# Designing a minibinder against E. coli thiol peroxidase

A phenylalanine closes the chain of Escherichia coli thiol peroxidase, placing an aromatic ring beside a helical surface of mixed nonpolar and charged residues. A 65-residue minibinder is aimed at this site. All structures and binding outcomes here come from computation, not measurement.

Target sequence: MSNSVFFKDKEFKLSGKFPHPGKEINAFNLIDTDLSVKSIEDFPQGKKIIYIFPSIDTPVCATSIKKLDTIASVQKEIAILCISADLPFAQARFIKEEKISKLKFLSSYQSSKFGIDNGVLISEGPLKGLLTRSIILLDSENNILHSQLVTDITEEPDYDSLIDKLEF

Starting binder: MLMMLRFRLRILQRRLARLLKPQFRSSLTDLAETERRKSEILAAGAAVRRAQRAVRREEARRANQ

Structure prediction before any mutation:
């Protein structure tokens, strides 16, 4: 049974099943800004925030990325992975322009597999093919401690719930 | 005294969370206030990191007994 997301008061279906606490995140292979392939094992052992979003070119992305950068500044042992369907070139330009140094960006542009495996692929409407806005918090064994699927794609995530689960 | 170190760490962690939540909910337009709050947040983060190191050092010391 798939979830849905709202955009401009219209409902659009997502493909796949969104993961919940008590499960492990599915394995993935995504493209770093240097065009290399990365999986979860390429990042240090420790807690991870997986931030999934439609595109770096939306206003909500700029705001949310700055807030996540603040979390990275106060907790250096947490890896923050920002995942979108943008091309790695666009992600690299965004990183440089916004002077982001503490967050890692990964691109799903090569395939819908990541979006389907994690239930975040928008499967219909004008944003079809993009990833919906969501957050997944992982412990050091990559078990899910917290997950949220943002109901309206134009709204920010619930940061209070994320902060409560981080246990800095 | 490991229990006291863990208690202090928890107090500092809770303080950091109390500073972050209003900052993340706020649409403050006062730039001086925003920069002051950011400075407090960074200082609170540093305090947490110091307390974490103290806990880890004491845990390692006890593991070698």
């Amino acid at each position: 049974m798939s979830n849905s997301v709202f955009f401009k008061d219209k409902e659009f279906k997502l493909s796949g099943k969104f993961p919940h606490p008590g499960k492990e995140i599915n394995a993935f292979n995504l493209i770093d800004t240097d065009l290399s392939v990365k999986s979860i094992e390429d990042f240090p052992q420790g807690k991870k925030i997986i931030y999934i979003f439609p595109s770096i070119d939306t206003p909500v992305c700029a705001t949310s990325i700055k807030k996540l950068d603040t979390i990275a500044s106060v907790q250096k042992e947490i890896a923050i992975l920002c995942i979108s369907a943008d091309l790695p070139f666009a992600q690299a330009r965004f990183i440089k322009e916004e002077k982001i140094s503490k967050l890692k960006f990964l691109s799903s542009y090569q395939s819908s597999k990541f979006g389907i495996d994690n239930g975040v692929l928008i499967s219909e409407g004008p944003l079809k093919g993009l990833l919906t806005r969501s957050i997944i918090l992982l412990d050091s064994e990559n078990n899910i401690l917290h997950s949220q699927l943002v109901t309206d794609i134009t709204e920010e995530p619930d940061y209070d719930s994320l902060i409560d689960k981080l246990e800095f | 005294m490991l229990m006291m170190l863990r208690f202090r760490l928890r107090i500092l962690q809770r303080r950091l969370a109390r500073l972050l939540k209003p900052q993340f909910r706020s649409s403050l337009t006062d730039l001086a206030e925003t920069e002051r709050r950011k400075s407090e947040i960074l200082a609170a983060g540093a305090a947490v990191r110091r307390a974490q190191r103290a806990v880890r050092r004491e845990e390692a010391r006890r593991a070698n007994q």

Each trial mutates the working design, the best binder so far, and is judged against it.

## Around the terminal phenylalanine

Binder Gln13 and Leu16, on helix 1, both lie against target Phe168, and Leu16 also meets target Val74. What does Q13N+L16A do? The pair is predicted to be deleterious, and the model cannot place the variant reliably. Shorter side chains probably leave the ring less covered, though neither mutation can be blamed alone.

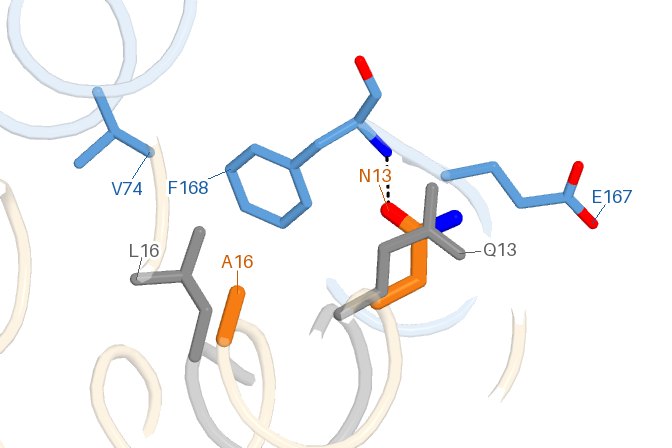
Q13N+L16A near target Val74, Glu167 and Phe168, with old side chains in gray, new ones in orange and target residues in blue. Dashes in these pictures mark polar contacts in a single prediction; the text counts only contacts that most of the models share.

On helix 2, binder Leu42 only grazes target Ser73 and Val74. How does L42R fare? The variant is far less likely to bind, by the model, and has no dependable pose. Such light contact hardly explains this; a long, charged side chain may crowd the site or disturb the binder's fold.

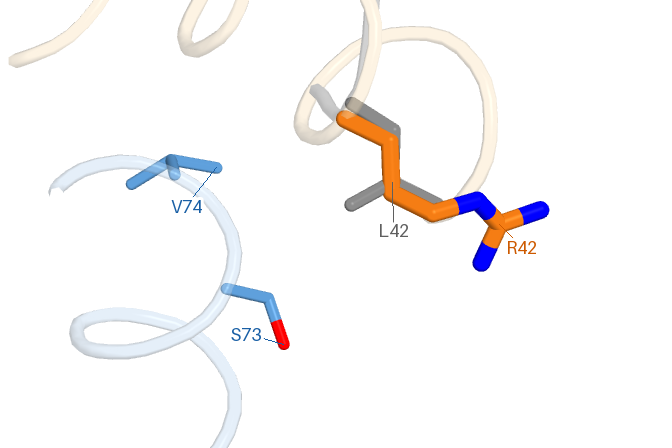
L42R, overlaid on the earlier design's pose, beside target Ser73 and Val74.

Binder Leu20, on helix 1, rests against target Phe168. What follows from L20Y? This mutation is predicted to be strongly deleterious, leaving the binding geometry uncertain. A rigid ring with a polar hydroxyl plausibly fits poorly in a space that suits leucine.

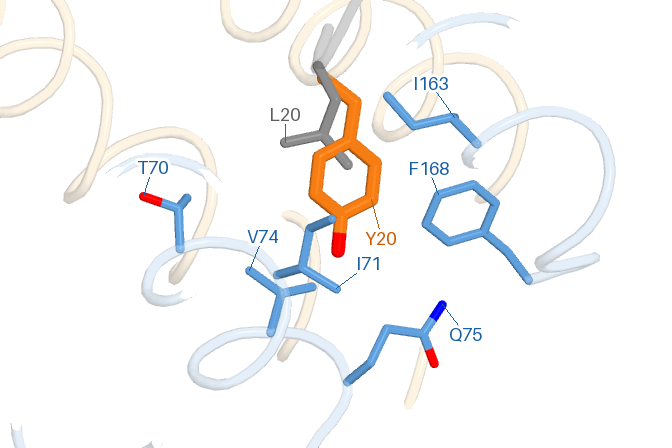
L20Y among target Ile71, Val74, Ile163 and Phe168.

What happens with L16Q, at the binder leucine touching target Val74 and Phe168? By the model, binding becomes much less likely, and no convincing arrangement emerges. Glutamine is similar in size, so the likely cost is placing a polar amide against two nonpolar side chains. The starting binder remains the working design.

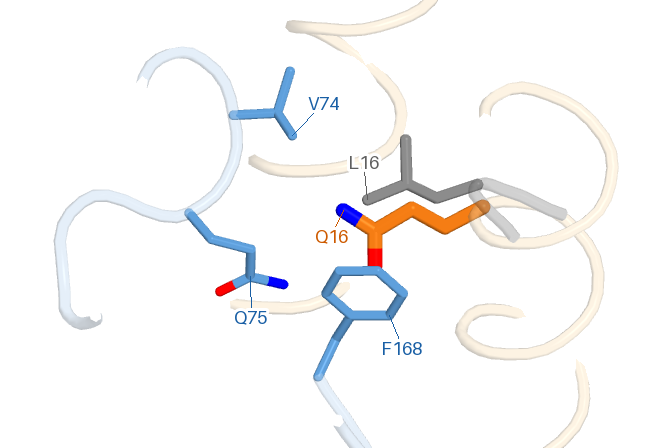
L16Q next to target Val74, Gln75 and Phe168.

## The end of helix 1 and the neighboring surface

Binder Gln23, on helix 1, has no consistent target contact, while Gln52, on helix 2, hydrogen-bonds to the backbone of target Phe168. What is the effect of Q23Y+Q52R? The pair is predicted to be strongly beneficial and is carried into the working design.

Tyr23 lies against target Lys67 and Thr70 and hydrogen-bonds to the threonine, while Arg52 keeps the backbone bond. In the binder's loop, Ser26 gains a backbone hydrogen bond with target Lys67, and Leu28 reaches target Thr63 and Lys67, although binder Phe24 loses Thr70. The wider interface probably helps, but the two mutations' shares cannot be separated.

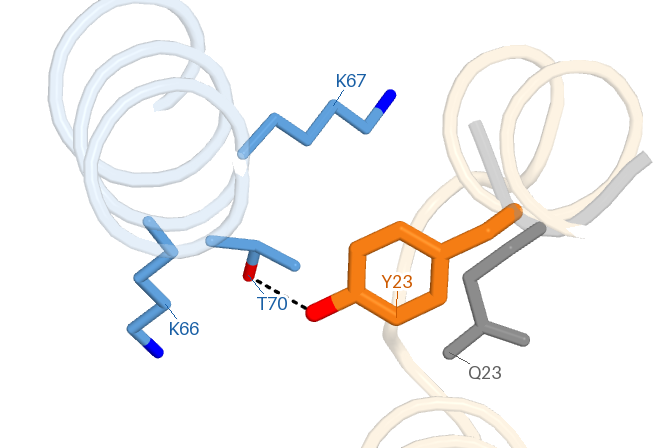
Q23Y beside target Lys66, Lys67 and Thr70.

Binder Leu16 now contacts target Phe168, and Ile41, on helix 2, skims target Thr70 and Val74. How does L16M+I41V compare? It is less likely to bind, by the model. Met16 touches both Val74 and Phe168, and Val41 remains peripheral, but binder Tyr23 loses its packing with target Lys67. That loss may outweigh the added contact.

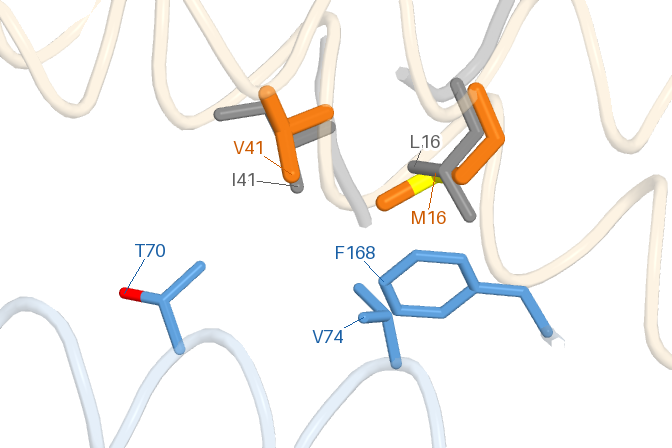
L16M+I41V with target Thr70, Val74 and Phe168.

Binder Tyr23 engages target Lys67 and Thr70. Its neighbor Phe24 makes a backbone hydrogen bond with Lys67 and nestles among target Lys67, Ile71, Tyr159 and Ile163. What comes of Y23H+F24Y? The prediction is strongly deleterious, with no trustworthy pose. Histidine offers less surface and tyrosine brings a hydroxyl into a largely nonpolar pocket; either could be responsible.

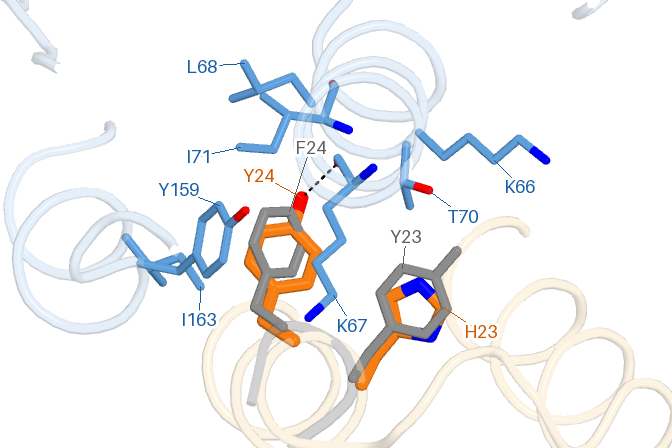
Y23H+F24Y near target Lys67, Thr70, Ile71, Tyr159 and Ile163.

Binder Leu16 and Val48 meet target Phe168 from different helices. What does L16F+V48A bring? The model makes this variant far less likely to bind. Phe16 touches target Val74 and Phe168, but Ala48 loses steady contact, and binder Arg49 lets go of target Ser73 and Lys76. A larger residue on one helix and a smaller one on the other may shift how helix 2 sits.

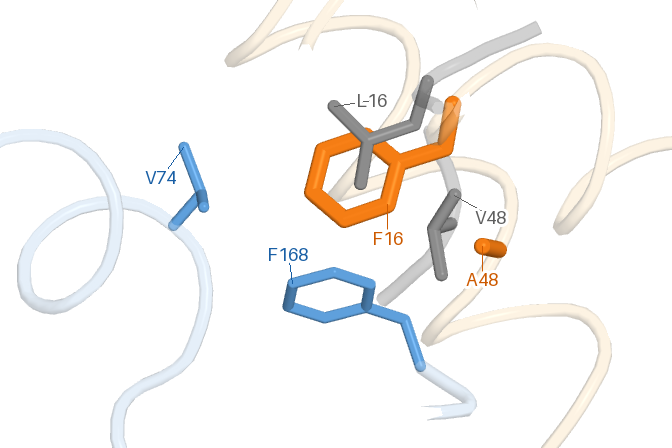
L16F+V48A around target Val74 and Phe168.

Binder Phe24 occupies the pocket by target Ile71 and Tyr159, and loop residue Leu28 leans on target Thr63 and Lys67. What results from F24H+L28D? These mutations are predicted to be highly deleterious, and the binder finds no clear placement. Both replace nonpolar surface with polar groups, a cost that any attraction between aspartate and Lys67 apparently fails to repay.

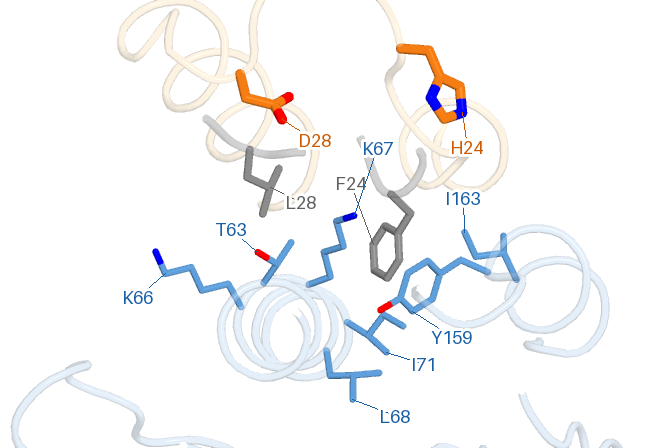
F24H+L28D, overlaid on the earlier design's pose, near target Thr63, Lys67, Ile71 and Tyr159.

Binder Arg25, on helix 1, forms a salt bridge with target Asp160. How does R25Y turn out? It is predicted to be deleterious. Tyr25 lies against Asp160 and hydrogen-bonds to it, while binder Arg49 loses its bond to the backbone of target Ser73. A neutral hydroxyl seems an incomplete substitute for a positive charge here.

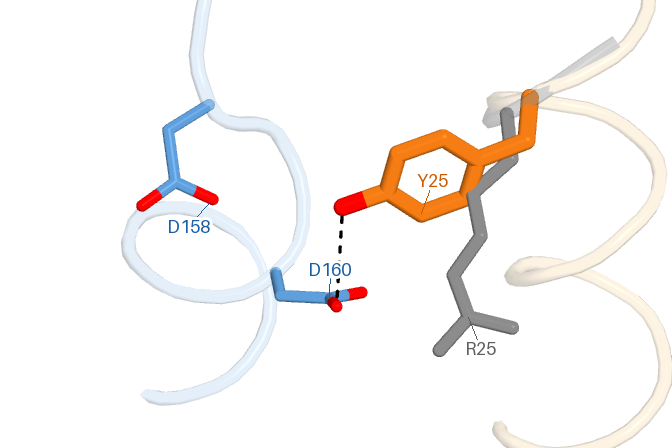
R25Y beside target Asp158 and Asp160.

What does F24M do, where the binder's ring contacts target Lys67, Ile71, Tyr159 and Ile163? The variant is more likely to bind, by the model, and becomes the working design. Met24 keeps the backbone hydrogen bond and the packing with Lys67, Ile71 and Tyr159, but not Ile163. The contacts alone do not explain the gain; a flexible nonpolar chain may settle into the pocket more easily than a ring.

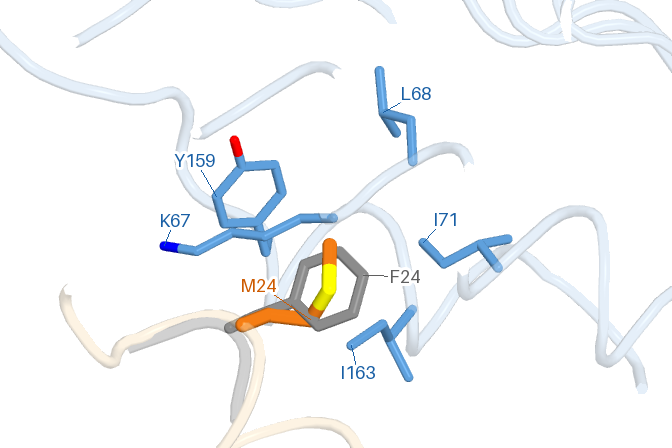
F24M among target Lys67, Ile71, Tyr159 and Ile163.

## The polar rim and the pockets beside it

On helix 2, binder Ile41 brushes target Thr70 and Val74, and Arg56 forms a salt bridge with target Glu77. What is the outcome of I41D+R56E? The model predicts a deleterious effect. Asp41 stays marginal and Glu56 has no lasting contact, though binder Arg25 gains packing with target Asp160. The lost salt bridge is a plausible cause, as is a new charge near Val74.

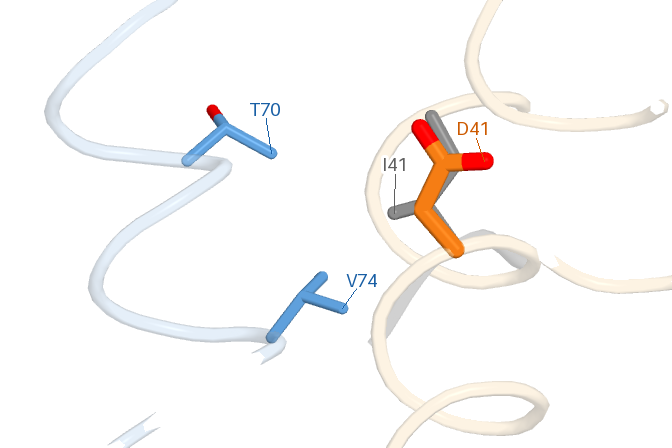
I41D near target Thr70 and Val74.

Binder Lys38, on helix 2, only just reaches target Thr70. Does K38R change anything? It is predicted to be neutral and is not kept. Arg38 forms a salt bridge with target Asp69 and a hydrogen bond with Thr70, and binder Met24 reaches target Ile163. Polar bonds at the rim may gain little because water already satisfies those groups.

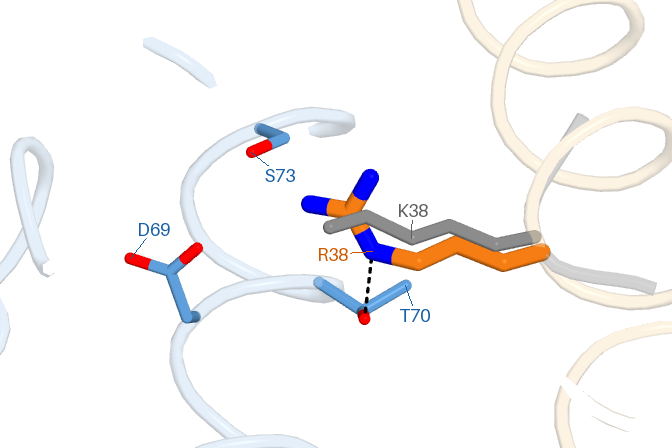
K38R with target Asp69, Thr70 and Ser73.

Binder Leu20 now touches target Ile163 and Phe168, while Arg25 pairs with target Asp160. Where does L20I+R25V lead? By the model, the variant is less likely to bind. Ile20 keeps both partners, but Val25 scarcely reaches the target. Among other shifts, binder Lys21 loses its packing with Asp160 and binder Gln13 settles against Phe168. Losing the salt bridge would fit the R25Y result, although isoleucine may contribute.

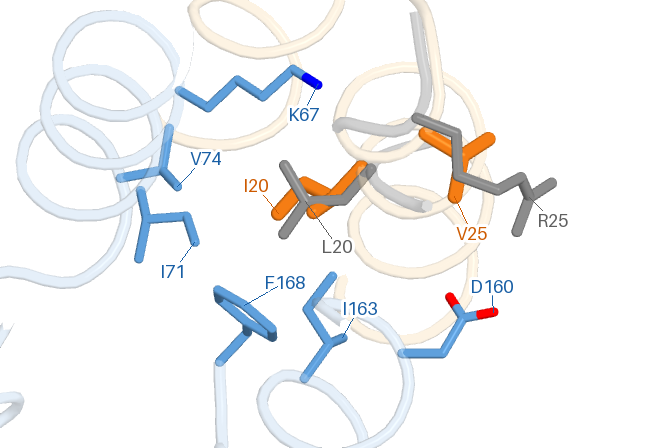
L20I+R25V near target Lys67, Asp160, Ile163 and Phe168.

Binder Arg52 hydrogen-bonds to the backbone of target Phe168. What about R52K? The prediction is neutral, so arginine stays. Lys52 makes the same bond, suggesting that either basic residue can serve. Binder Leu16 loses target Val74 and binder Arg56 loses target Glu77, at no evident net cost.

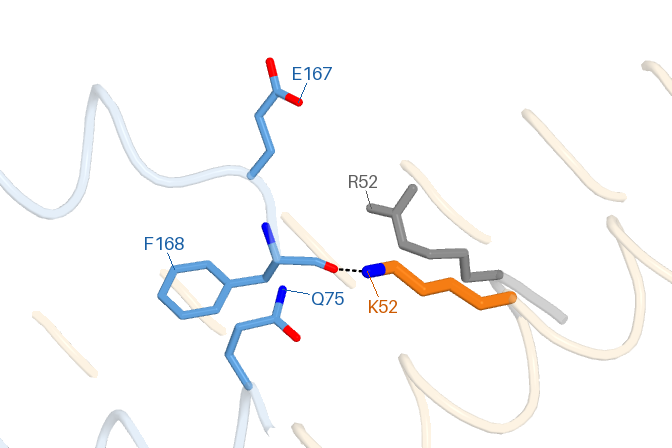
R52K beside target Gln75, Glu167 and Phe168.

What does K38E do to the binder lysine that skims target Thr70? The variant is about as likely to bind, by the model, and is set aside. Glu38 remains just as peripheral, while binder Leu16 loses target Val74. With both arginine and glutamate tolerated, charge appears to matter little here.

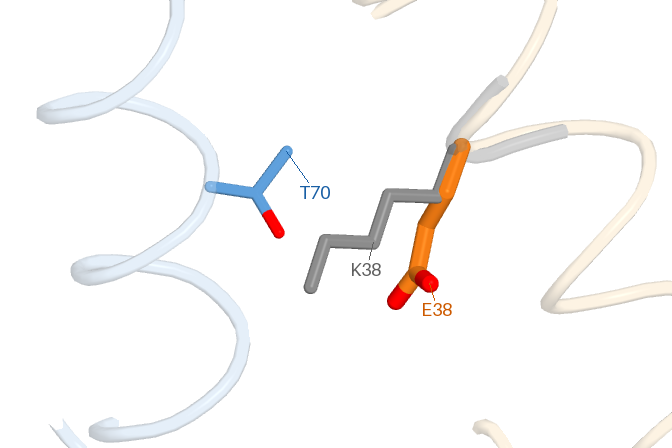
K38E next to target Thr70.

Binder Gln13 now hydrogen-bonds to the backbone of target Phe168, and Met24 sits against target Lys67, Ile71 and Tyr159. How does Q13R+M24A perform? The pair is predicted to be deleterious. Both positions keep their hydrogen bonds, but Ala24 retains packing only with Tyr159, and binder Leu28 loses target Thr63. An underfilled pocket is the likelier cause, though neither mutation is tested alone.

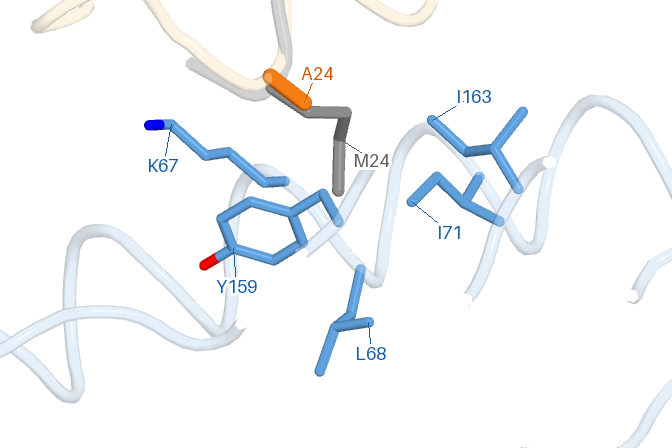
M24A among target Lys67, Ile71, Tyr159 and Ile163.

Binder Arg49, on helix 2, hydrogen-bonds to the backbone of target Val74 and lies against the similarly charged target Lys76. What follows from R49K? The model rates it neutral, and it is not adopted. Lys49 has no stable contact, binder Arg52 and Arg56 end up near Lys76, and the salt bridge to target Glu77 disappears. Lost contacts may be offset by this rearrangement, but the balance is unclear.

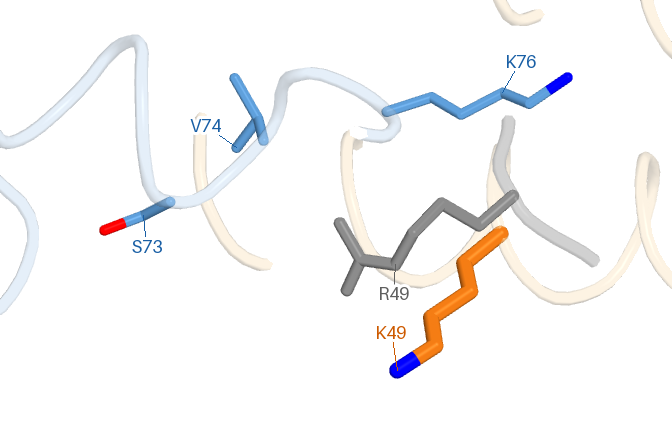
R49K near target Ser73, Val74 and Lys76.

## The assembled interface

The best design overall carries Q23Y+F24M+Q52R. It is far more likely to bind than the starting binder, by the model, and its interface is predicted with confidence.

Final binder: MLMMLRFRLRILQRRLARLLKPYMRSSLTDLAETERRKSEILAAGAAVRRARRAVRREEARRANQ

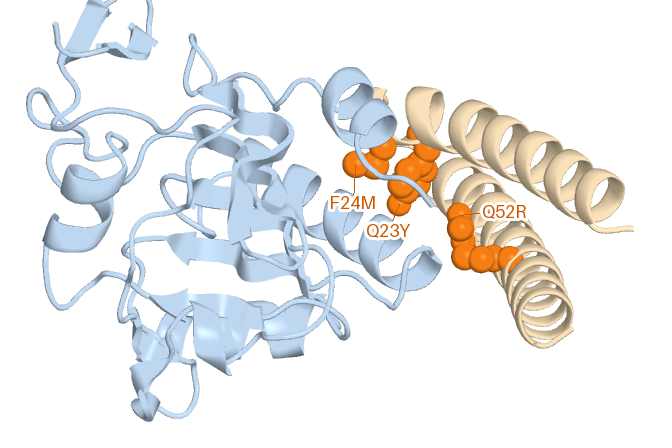
The final complex, with the target in pale blue, the binder in pale orange and side chains that differ from the start as orange spheres.

The predictions favor nonpolar cover for target Phe168, Val74 and Ile163, supplied by binder Leu16, Leu20 and Val48, with Leu42 alongside at target Ser73. In the pocket formed by target Lys67, Ile71 and Tyr159, they prefer methionine at binder position 24 to phenylalanine. Binder Tyr23 and Leu28 extend the contact across target Thr63, Lys67 and Thr70.

Around this core, the favored design pairs binder Lys21 and Arg25 with target Asp164 and Asp160, and places arginine or lysine at position 52 against the backbone of Phe168. Binder positions 38 and 49 tolerate the substitutions tried, and the salt bridge from binder Arg56 to target Glu77 can lapse without a predicted penalty.

The predictions disfavor glutamine at binder position 16, tyrosine at 20, arginine at 42 and loss of the positive charge at 25. Paired mutations also suggest, less firmly, avoiding polar side chains at 24 and 28 and alanine at 16, 24 and 48.